User: What is the target, and where does the binder sit?

Model: It is a VanZ family protein, or possibly one domain of it, from unclassified Candidatus Margulisiibacteriota. The site is a largely hydrophobic helical surface with some charged residues and adjoining loops.

User: The target sequence is: MIISKKVAIYYLPPILYMGIIFYLSSRPGSSLHLPEFSNIDKLLHFAEYLGLSFLCYRALFADKRWQFKKISGAVIAFVALFAFFDELHQYFVPGRDASAADFSVDVLGVLVMSWFYKE

The starting design, a 77-residue helical minibinder, is: PSLKEEVKELSDLAISMFKFTVGEMTPEEQSMFMFFAVVLQLRLVKNQAKSPKEMEEGFEVIEEMIKAMEEIQKEAQ

Predicted complex (target, then binder):
């Protein structure tokens, strides 16, 4: 193991989380049809990216003496890029739709967590 | 693999990662980690369940994951 234990403790969780999000997005879009609440999908998307943002902020604040402004810029850019590529990837997955609404909710998640960490 | 097996595999992974990191987390961060692990599992179950019974089986495994993480959290105090 060539990575310090401290680096692994803080950086493995967000990396694993991203891998799981990508895995979930790679699955075909056939599922049990629920009669209501299309909002559940949007809520879960929001919560997913809220969670990724949490793990990213935890990692960057642990090892850096940088100000919030620099850290938040990095987190927002990184998470938004990941969300964009994940939506683009879903365009090619059978039964999945690429959606600006899903991307917007993903970005909203990182912005809300950024607001939380501002204070 | 069945949905139950997928949920179990992800649960074991989440439990292992929680155990690996719990000593470097505040109680609030521990609760947030647990909540977000549940969020990922709920998306898996919702998107992949083929019947109400399969969905219920997935929820049972998620509950087991929560209990295991609570035990780890308690031991870390």
């Amino acid at each position: 193991m060539i990575i310090s234990k401290k680096v692994a403790i803080y950086y493995l969780p967000p990396i694993l989380y991203m891998g799981i999000i990508f895995y979930l997005s790679s699955r075909p879009g056939s599922s049990l049809h629920l009669p209501e609440f299309s909002n559940i999908d949007k809520l879960l998307h929001f919560a997913e990216y809220l969670g990724l943002s949490f793990l990213c902020y935890r990692a960057l604040f642990a090892d850096k003496r940088w100000q919030f402004k620099k850290i938040s810029g990095a987190v927002i850019a990184f998470v938004a890029l990941f969300a964009f590529f994940d939506e683009l990837h879903q365009y090619f997955v059978p039964g999945r739709d690429a959606s600006a609404a899903d991307f917007s909710v993903d970005v909203l998640g990182v912005l809300v967590m950024s607001w939380f960490y501002k204070e | 693999p069945s949905l139950k097996e997928e949920v179990k595999e992800l649960s074991d992974l989440a439990i292992s990662m929680f155990k690996f990191t719990v000593g470097e987390m505040t109680p609030e961060e521990q609760s947030m980690f647990m909540f977000f692990a549940v969020v990922l599992q709920l998306r898996l179950v919702k998107n992949q369940a083929k019947s109400p019974k399969e969905m219920e089986e997935g929820f049972e495994v998620i509950e087991e994951m929560i209990k295991a993480m609570e035990e780890i959290q308690k031991e870390a105090q």

How are its mutants judged?

Model: Each is built on the current lead and compared with it. All structures and outcomes here are computed predictions, not measurements.

User: Binder Met17 rests on target Leu12, Pro13 and Leu16, and binder Met32 on target Phe54. What do M17F and M32W do?

Model: The mutant comes out behind in the prediction. Trp32 keeps target Phe54, but Phe17 loses target Leu12, and binder Leu13 and Glu24 also shed contacts. The rigid rings may fit less well than flexible methionines.

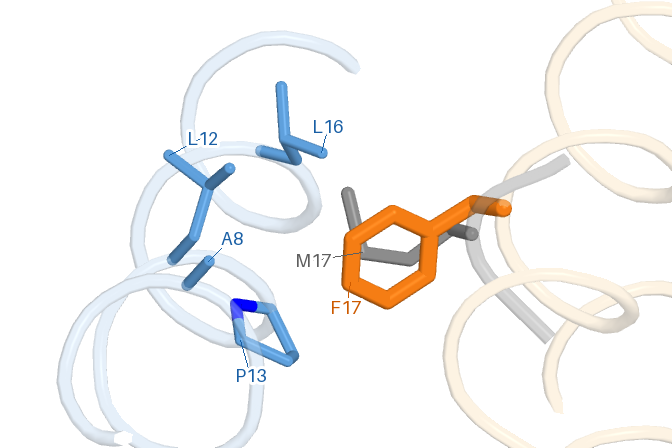
M17F beside target Leu12, Pro13 and Leu16, with the old side chain gray, the new one orange and target residues blue. The close-ups each come from a single predicted structure, whose polar contacts are dashed; some don't hold up in repeat predictions, and the text doesn't count them.

User: What about E24Y with F36G? Binder Glu24 touches target Ile9 and hydrogen-bonds to Tyr10 and Arg58, while binder Phe36 contacts target Tyr17, Ala47, Leu50, Gly51 and Phe54.

Model: The modelled interaction gets stronger, making this the current lead. Tyr24 loses only target Tyr10. Gly36 makes a backbone hydrogen bond to target Tyr17, and binder Phe35 now reaches target Ala47 and Leu50. Removing the ring at 36 may let the helix settle closer.

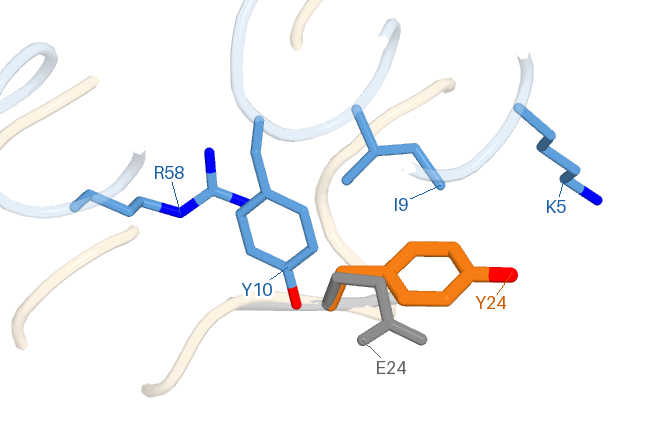
E24Y with target Lys5, Ile9, Tyr10 and Arg58.

User: Binder Phe20 covers target Ala8 and Ile9, and binder Leu40 meets target Tyr17, Ile20 and Glu48. How do F20L and L40F fare?

Model: They come out far behind in the prediction. Leu20 has no lasting contact, while Phe40 adds target Ile21 and Leu24. Other binder contacts vanish, so the larger ring may be wedging the surfaces apart.

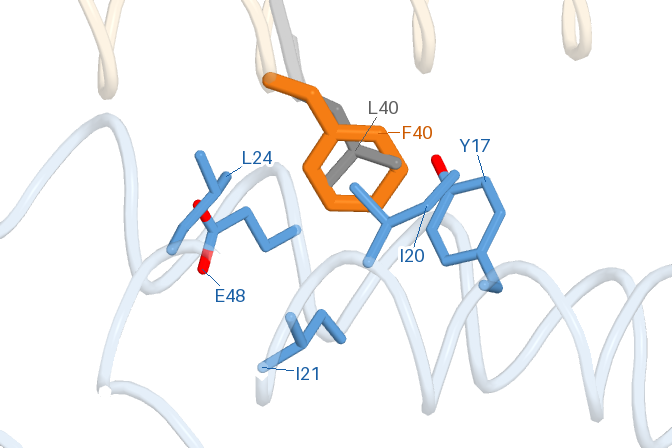
L40F among target Tyr17, Ile20, Ile21, Leu24 and Glu48.

User: And E6V with M32E? Binder Glu6 hydrogen-bonds to target Tyr23 and forms a salt bridge with Arg27; binder Met32 touches target Phe54 and Met113.

Model: The modelled interaction gets weaker. Val6 keeps only packing against target Tyr23, and Glu32 only target Phe54. The lost polar bonds or an acid beside an aromatic face could be responsible.

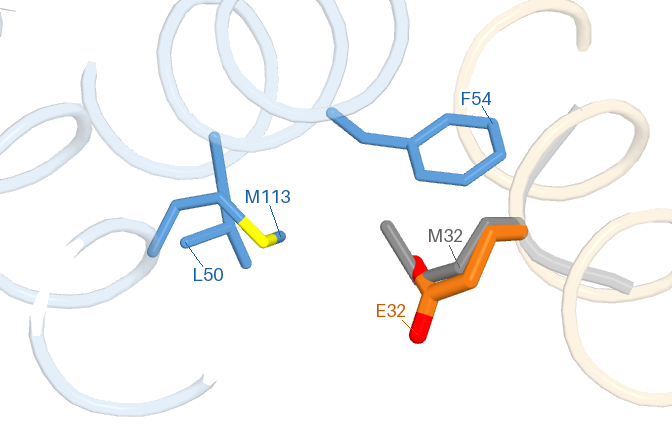
M32E near target Leu50, Phe54 and Met113.

User: With binder Met32 on target Phe54 and Met113, and binder Leu40 on target Tyr17, Ile20 and Glu48, what follows from M32R and L40V?

Model: The prediction stays about level, so the current lead stands. Arg32 retains target Phe54, and Val40 keeps leucine's partners, suggesting that a smaller aliphatic group suffices.

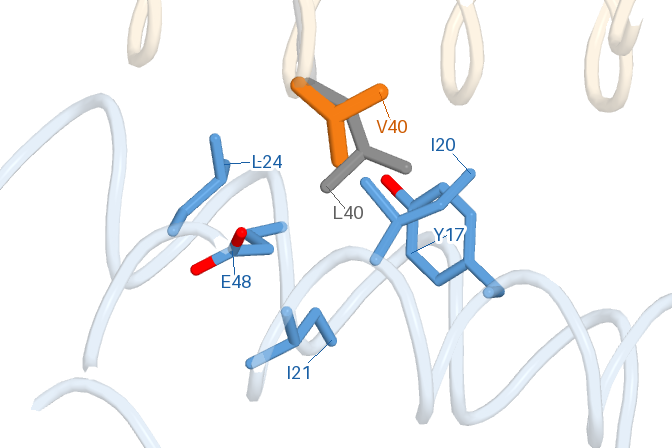
L40V with target Tyr17, Ile20 and Glu48.

User: Binder Lys46 touches target Phe37 and Leu44 and pairs with Asp41. Binder Asn47 has a backbone hydrogen bond to target Ser31. What about K46L and N47Q?

Model: This mutant comes out ahead in the prediction and becomes the current lead. Leu46 only grazes target Ile40 and Leu44, but Gln47 hydrogen-bonds to the backbone of target Leu24 and lies against Arg96. Glutamine's longer reach may outweigh the lost salt bridge, though the mutations are not tested separately.

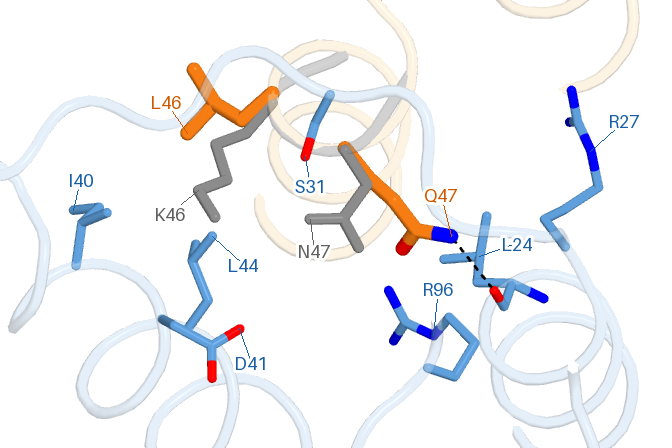
N47Q and K46L with target Leu24, Ser31, Asp41, Leu44 and Arg96.

User: Do F18H and T21V matter? Binder Phe18 has no lasting target contact, and binder Thr21 touches target Ile9.

Model: The modelled interaction is essentially unchanged. His18 stays off the target, and Val21, shaped much like threonine, keeps target Ile9.

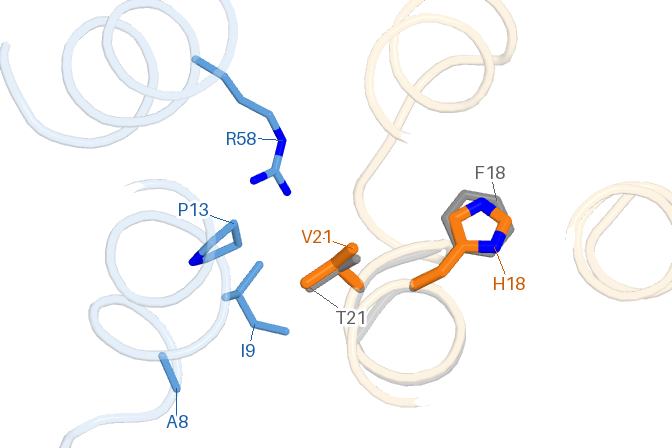
T21V and F18H with target Ala8, Ile9 and Pro13.

User: What of M17V with L40F? Binder Met17 lies on target Leu12, Pro13 and Leu16, and binder Leu40 on target Tyr17, Ile20, Leu24 and Glu48.

Model: The modelled interaction gets much weaker. Val17 seems too short to reach its patch, and Phe40 adds target Ile21 while the binder's first helix loses further contacts. Both large setbacks share Phe40, which suggests crowding.

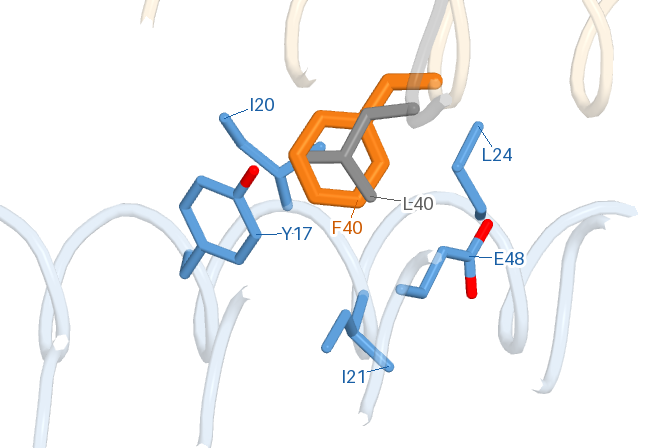
L40F beside target Tyr17, Ile20, Ile21 and Leu24.

User: How about T21V and M69F, where binder Thr21 meets target Ile9 and binder Met69 makes no regular target contact?

Model: The prediction hardly moves. Val21 preserves the contact, and Phe69, in the binder's third helix, remains outside the interface.

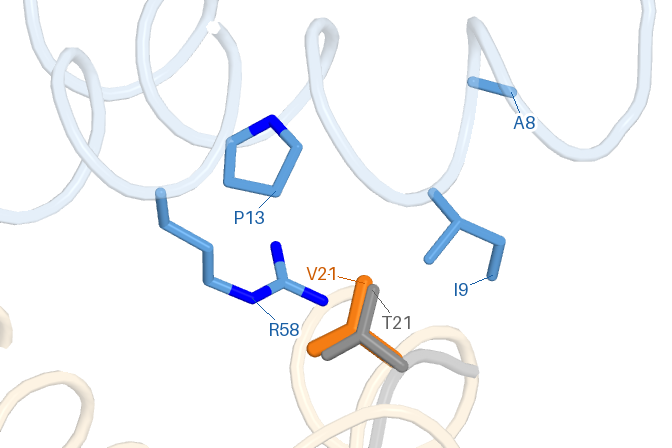
T21V near target Ala8 and Ile9.

User: Binder Leu13 touches target Leu16, and binder Phe35 sits on target Ala47 and Leu50. What do L13K and F35Y bring?

Model: Together they come out behind in the prediction. Lys13 loses its hydrophobic partner. Tyr35 adds target Gly51 and a hydrogen bond to the Ala47 backbone, but binder Gly36 loses its bond to target Tyr17. Either added polar group may suit this greasy surface poorly.

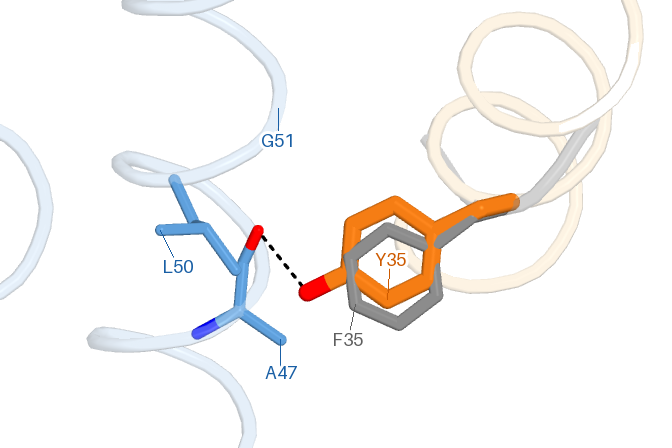
F35Y against target Ala47, Leu50 and Gly51.

User: And E6K with F35Y? Binder Glu6 bonds to target Tyr23 and Arg27, and binder Phe35 covers target Ala47 and Leu50.

Model: A weaker modelled interaction results. Lys6 puts a positive charge near target Arg27, probably repelling it, and binder Gln48 loses its hydrogen bond to that arginine. Tyr35 again bonds to the target Ala47 backbone.

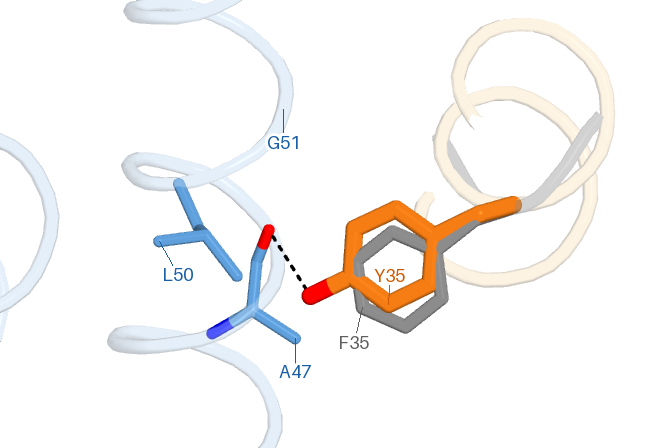
F35Y with target Ala47 and Leu50.

User: What happens with E6L and F20L? Binder Glu6 engages target Tyr23 and Arg27, and binder Phe20 target Ala8 and Ile9.

Model: The mutant roughly ties the current lead in the prediction. Leu6 rests on target Tyr23 and Leu20 on target Ile9. The salt bridge therefore looks dispensable, and tolerance of Leu20 points further toward Phe40 in their joint setback.

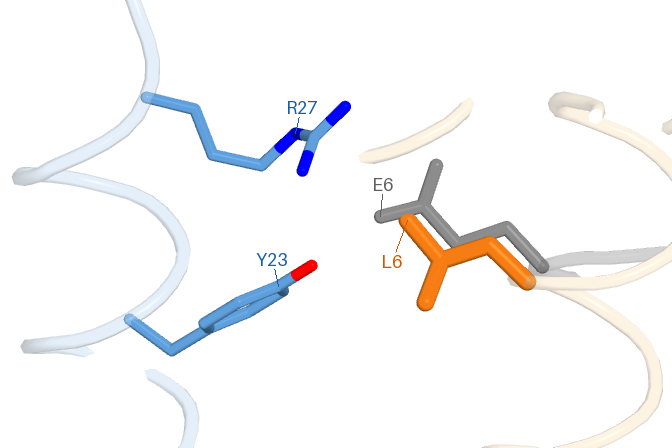
E6L beside target Tyr23 and Arg27.

User: Binder Thr21 touches target Ile9, as does binder Tyr24, which here also hydrogen-bonds to target Lys5. What about T21V and Y24E?

Model: The modelled interaction holds about steady. Both keep target Ile9, and Glu24 trades target Lys5 for a backbone hydrogen bond to Arg58. Since restoring glutamate costs little, F36G probably supplied the earlier gain.

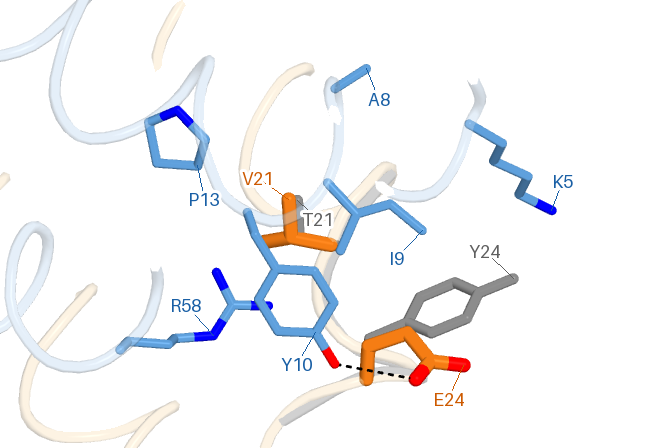
Y24E and T21V with target Lys5, Ile9, Tyr10 and Arg58.

User: Neither binder Asp12 nor Ala68 has a lasting target contact. What do D12S and A68E change?

Model: Next to nothing in the prediction. Neither replacement engages the target, which presumably explains it.

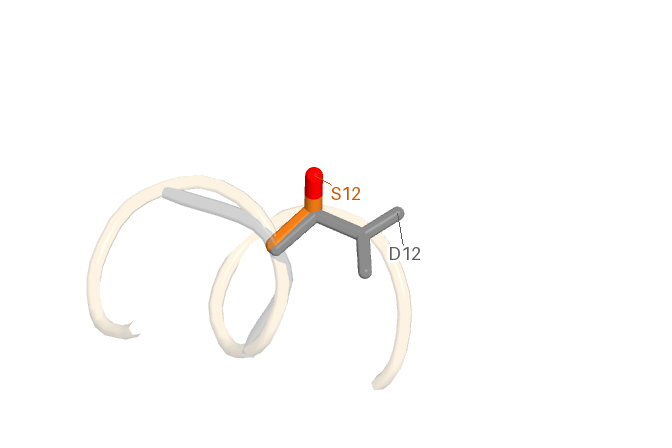
D12S, with no target residue near enough to draw.

User: And F33S with L40H? Binder Phe33 brushes target Pro13, Phe54 and Leu55; binder Leu40 meets target Tyr17, Ile20, Leu24 and Glu48.

Model: The pair comes out behind in the prediction. Ser33 only skims target Phe54 and Leu55. His40 adds target Ile21 and a hydrogen bond to Glu48, but binder Phe35 and Arg43 each lose a contact. A ring at 40 may again fit poorly, though Ser33 could contribute.

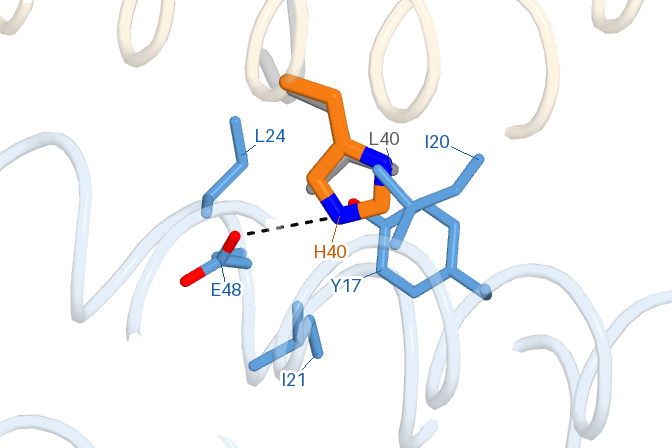
L40H among target Tyr17, Ile20, Ile21, Leu24 and Glu48.

User: Binder Tyr24 contacts target Lys5 and Ile9, and binder Phe35 target Ala47 and Leu50. How do Y24R and F35Y do?

Model: They make the modelled interaction weaker. Arg24 keeps only target Ile9, perhaps disfavored by nearby positive charges. Tyr35 bonds to the target Ala47 backbone, yet every mutant carrying it falls behind, hinting that its hydroxyl is unhelpful.

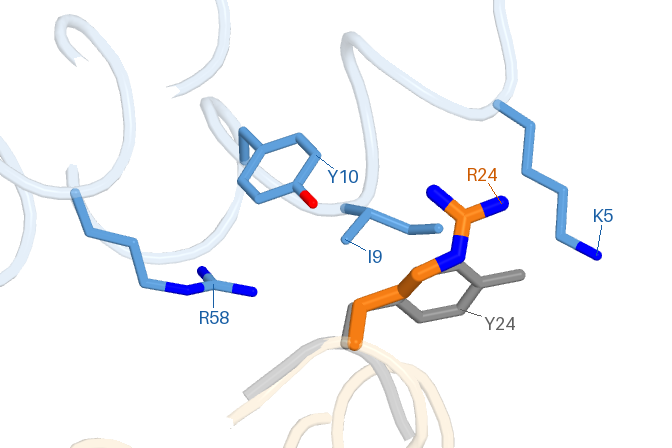
Y24R near target Lys5, Ile9 and Arg58.

User: What about T21V with Q73R? Binder Thr21 lies on target Ile9, and binder Gln73 has no regular target partner.

Model: There is little predicted difference. Val21 keeps target Ile9 and Arg73 stays clear. Binder Gly36 loses its bond to target Tyr17, so that bond alone seems not to be decisive.

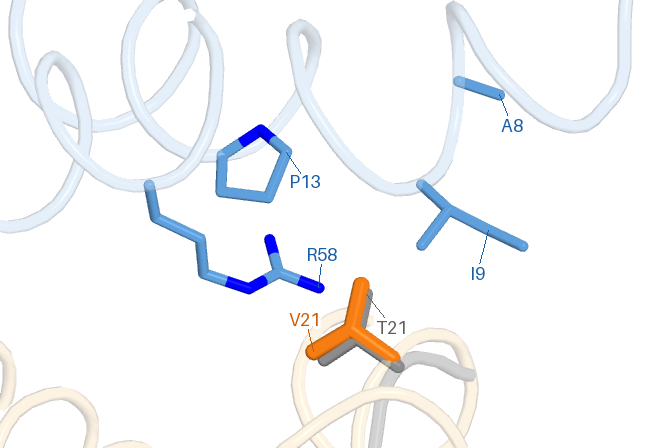
T21V with target Ile9 and Pro13.

User: Which design is best overall?

Model: The one carrying E24Y, F36G, K46L and N47Q. It comes out ahead of the start in the prediction, with a confidently modelled interface.

Its sequence is: PSLKEEVKELSDLAISMFKFTVGYMTPEEQSMFMFGAVVLQLRLVLQQAKSPKEMEEGFEVIEEMIKAMEEIQKEAQ

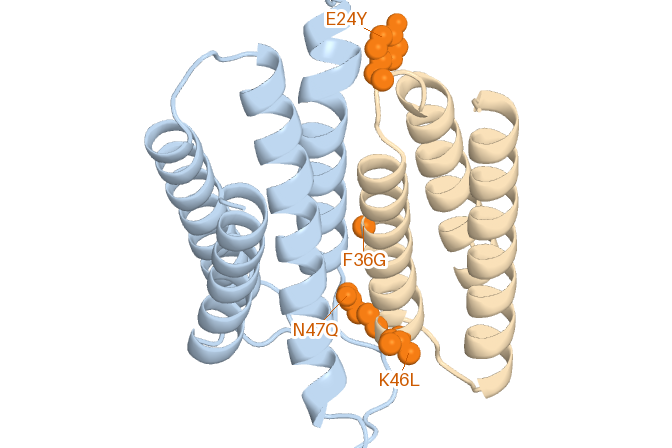
The whole final complex, with the target pale blue, the binder pale orange and side chains that differ from the start as orange spheres.

User: What does this target want from a binder?

Model: The predictions favor hydrophobic packing edged by polar bonds. In the binder's first helix, Leu13 and the long, flexible Met17 cover the patch around target Leu16. In the second, they favor Phe35 on target Ala47 and Leu50, tiny Gly36 beside target Tyr17, and leucine or valine at 40. Gln47, alongside Leu46, reaches the target Leu24 backbone. Binder Arg43 pairs with target Glu48 and binder Gln48 bonds to target Arg27, though neither is varied.

Binder position 6 accepts glutamate or leucine, 20 phenylalanine or leucine, 21 threonine or valine, and 24 tyrosine or glutamate. Because mutations come in pairs, individual blame is uncertain, but the predictions argue most against rings at 40 and tyrosine at 35, and more tentatively against replacing Met17, an acid at 32, or positive charges at 6, 13 and 24.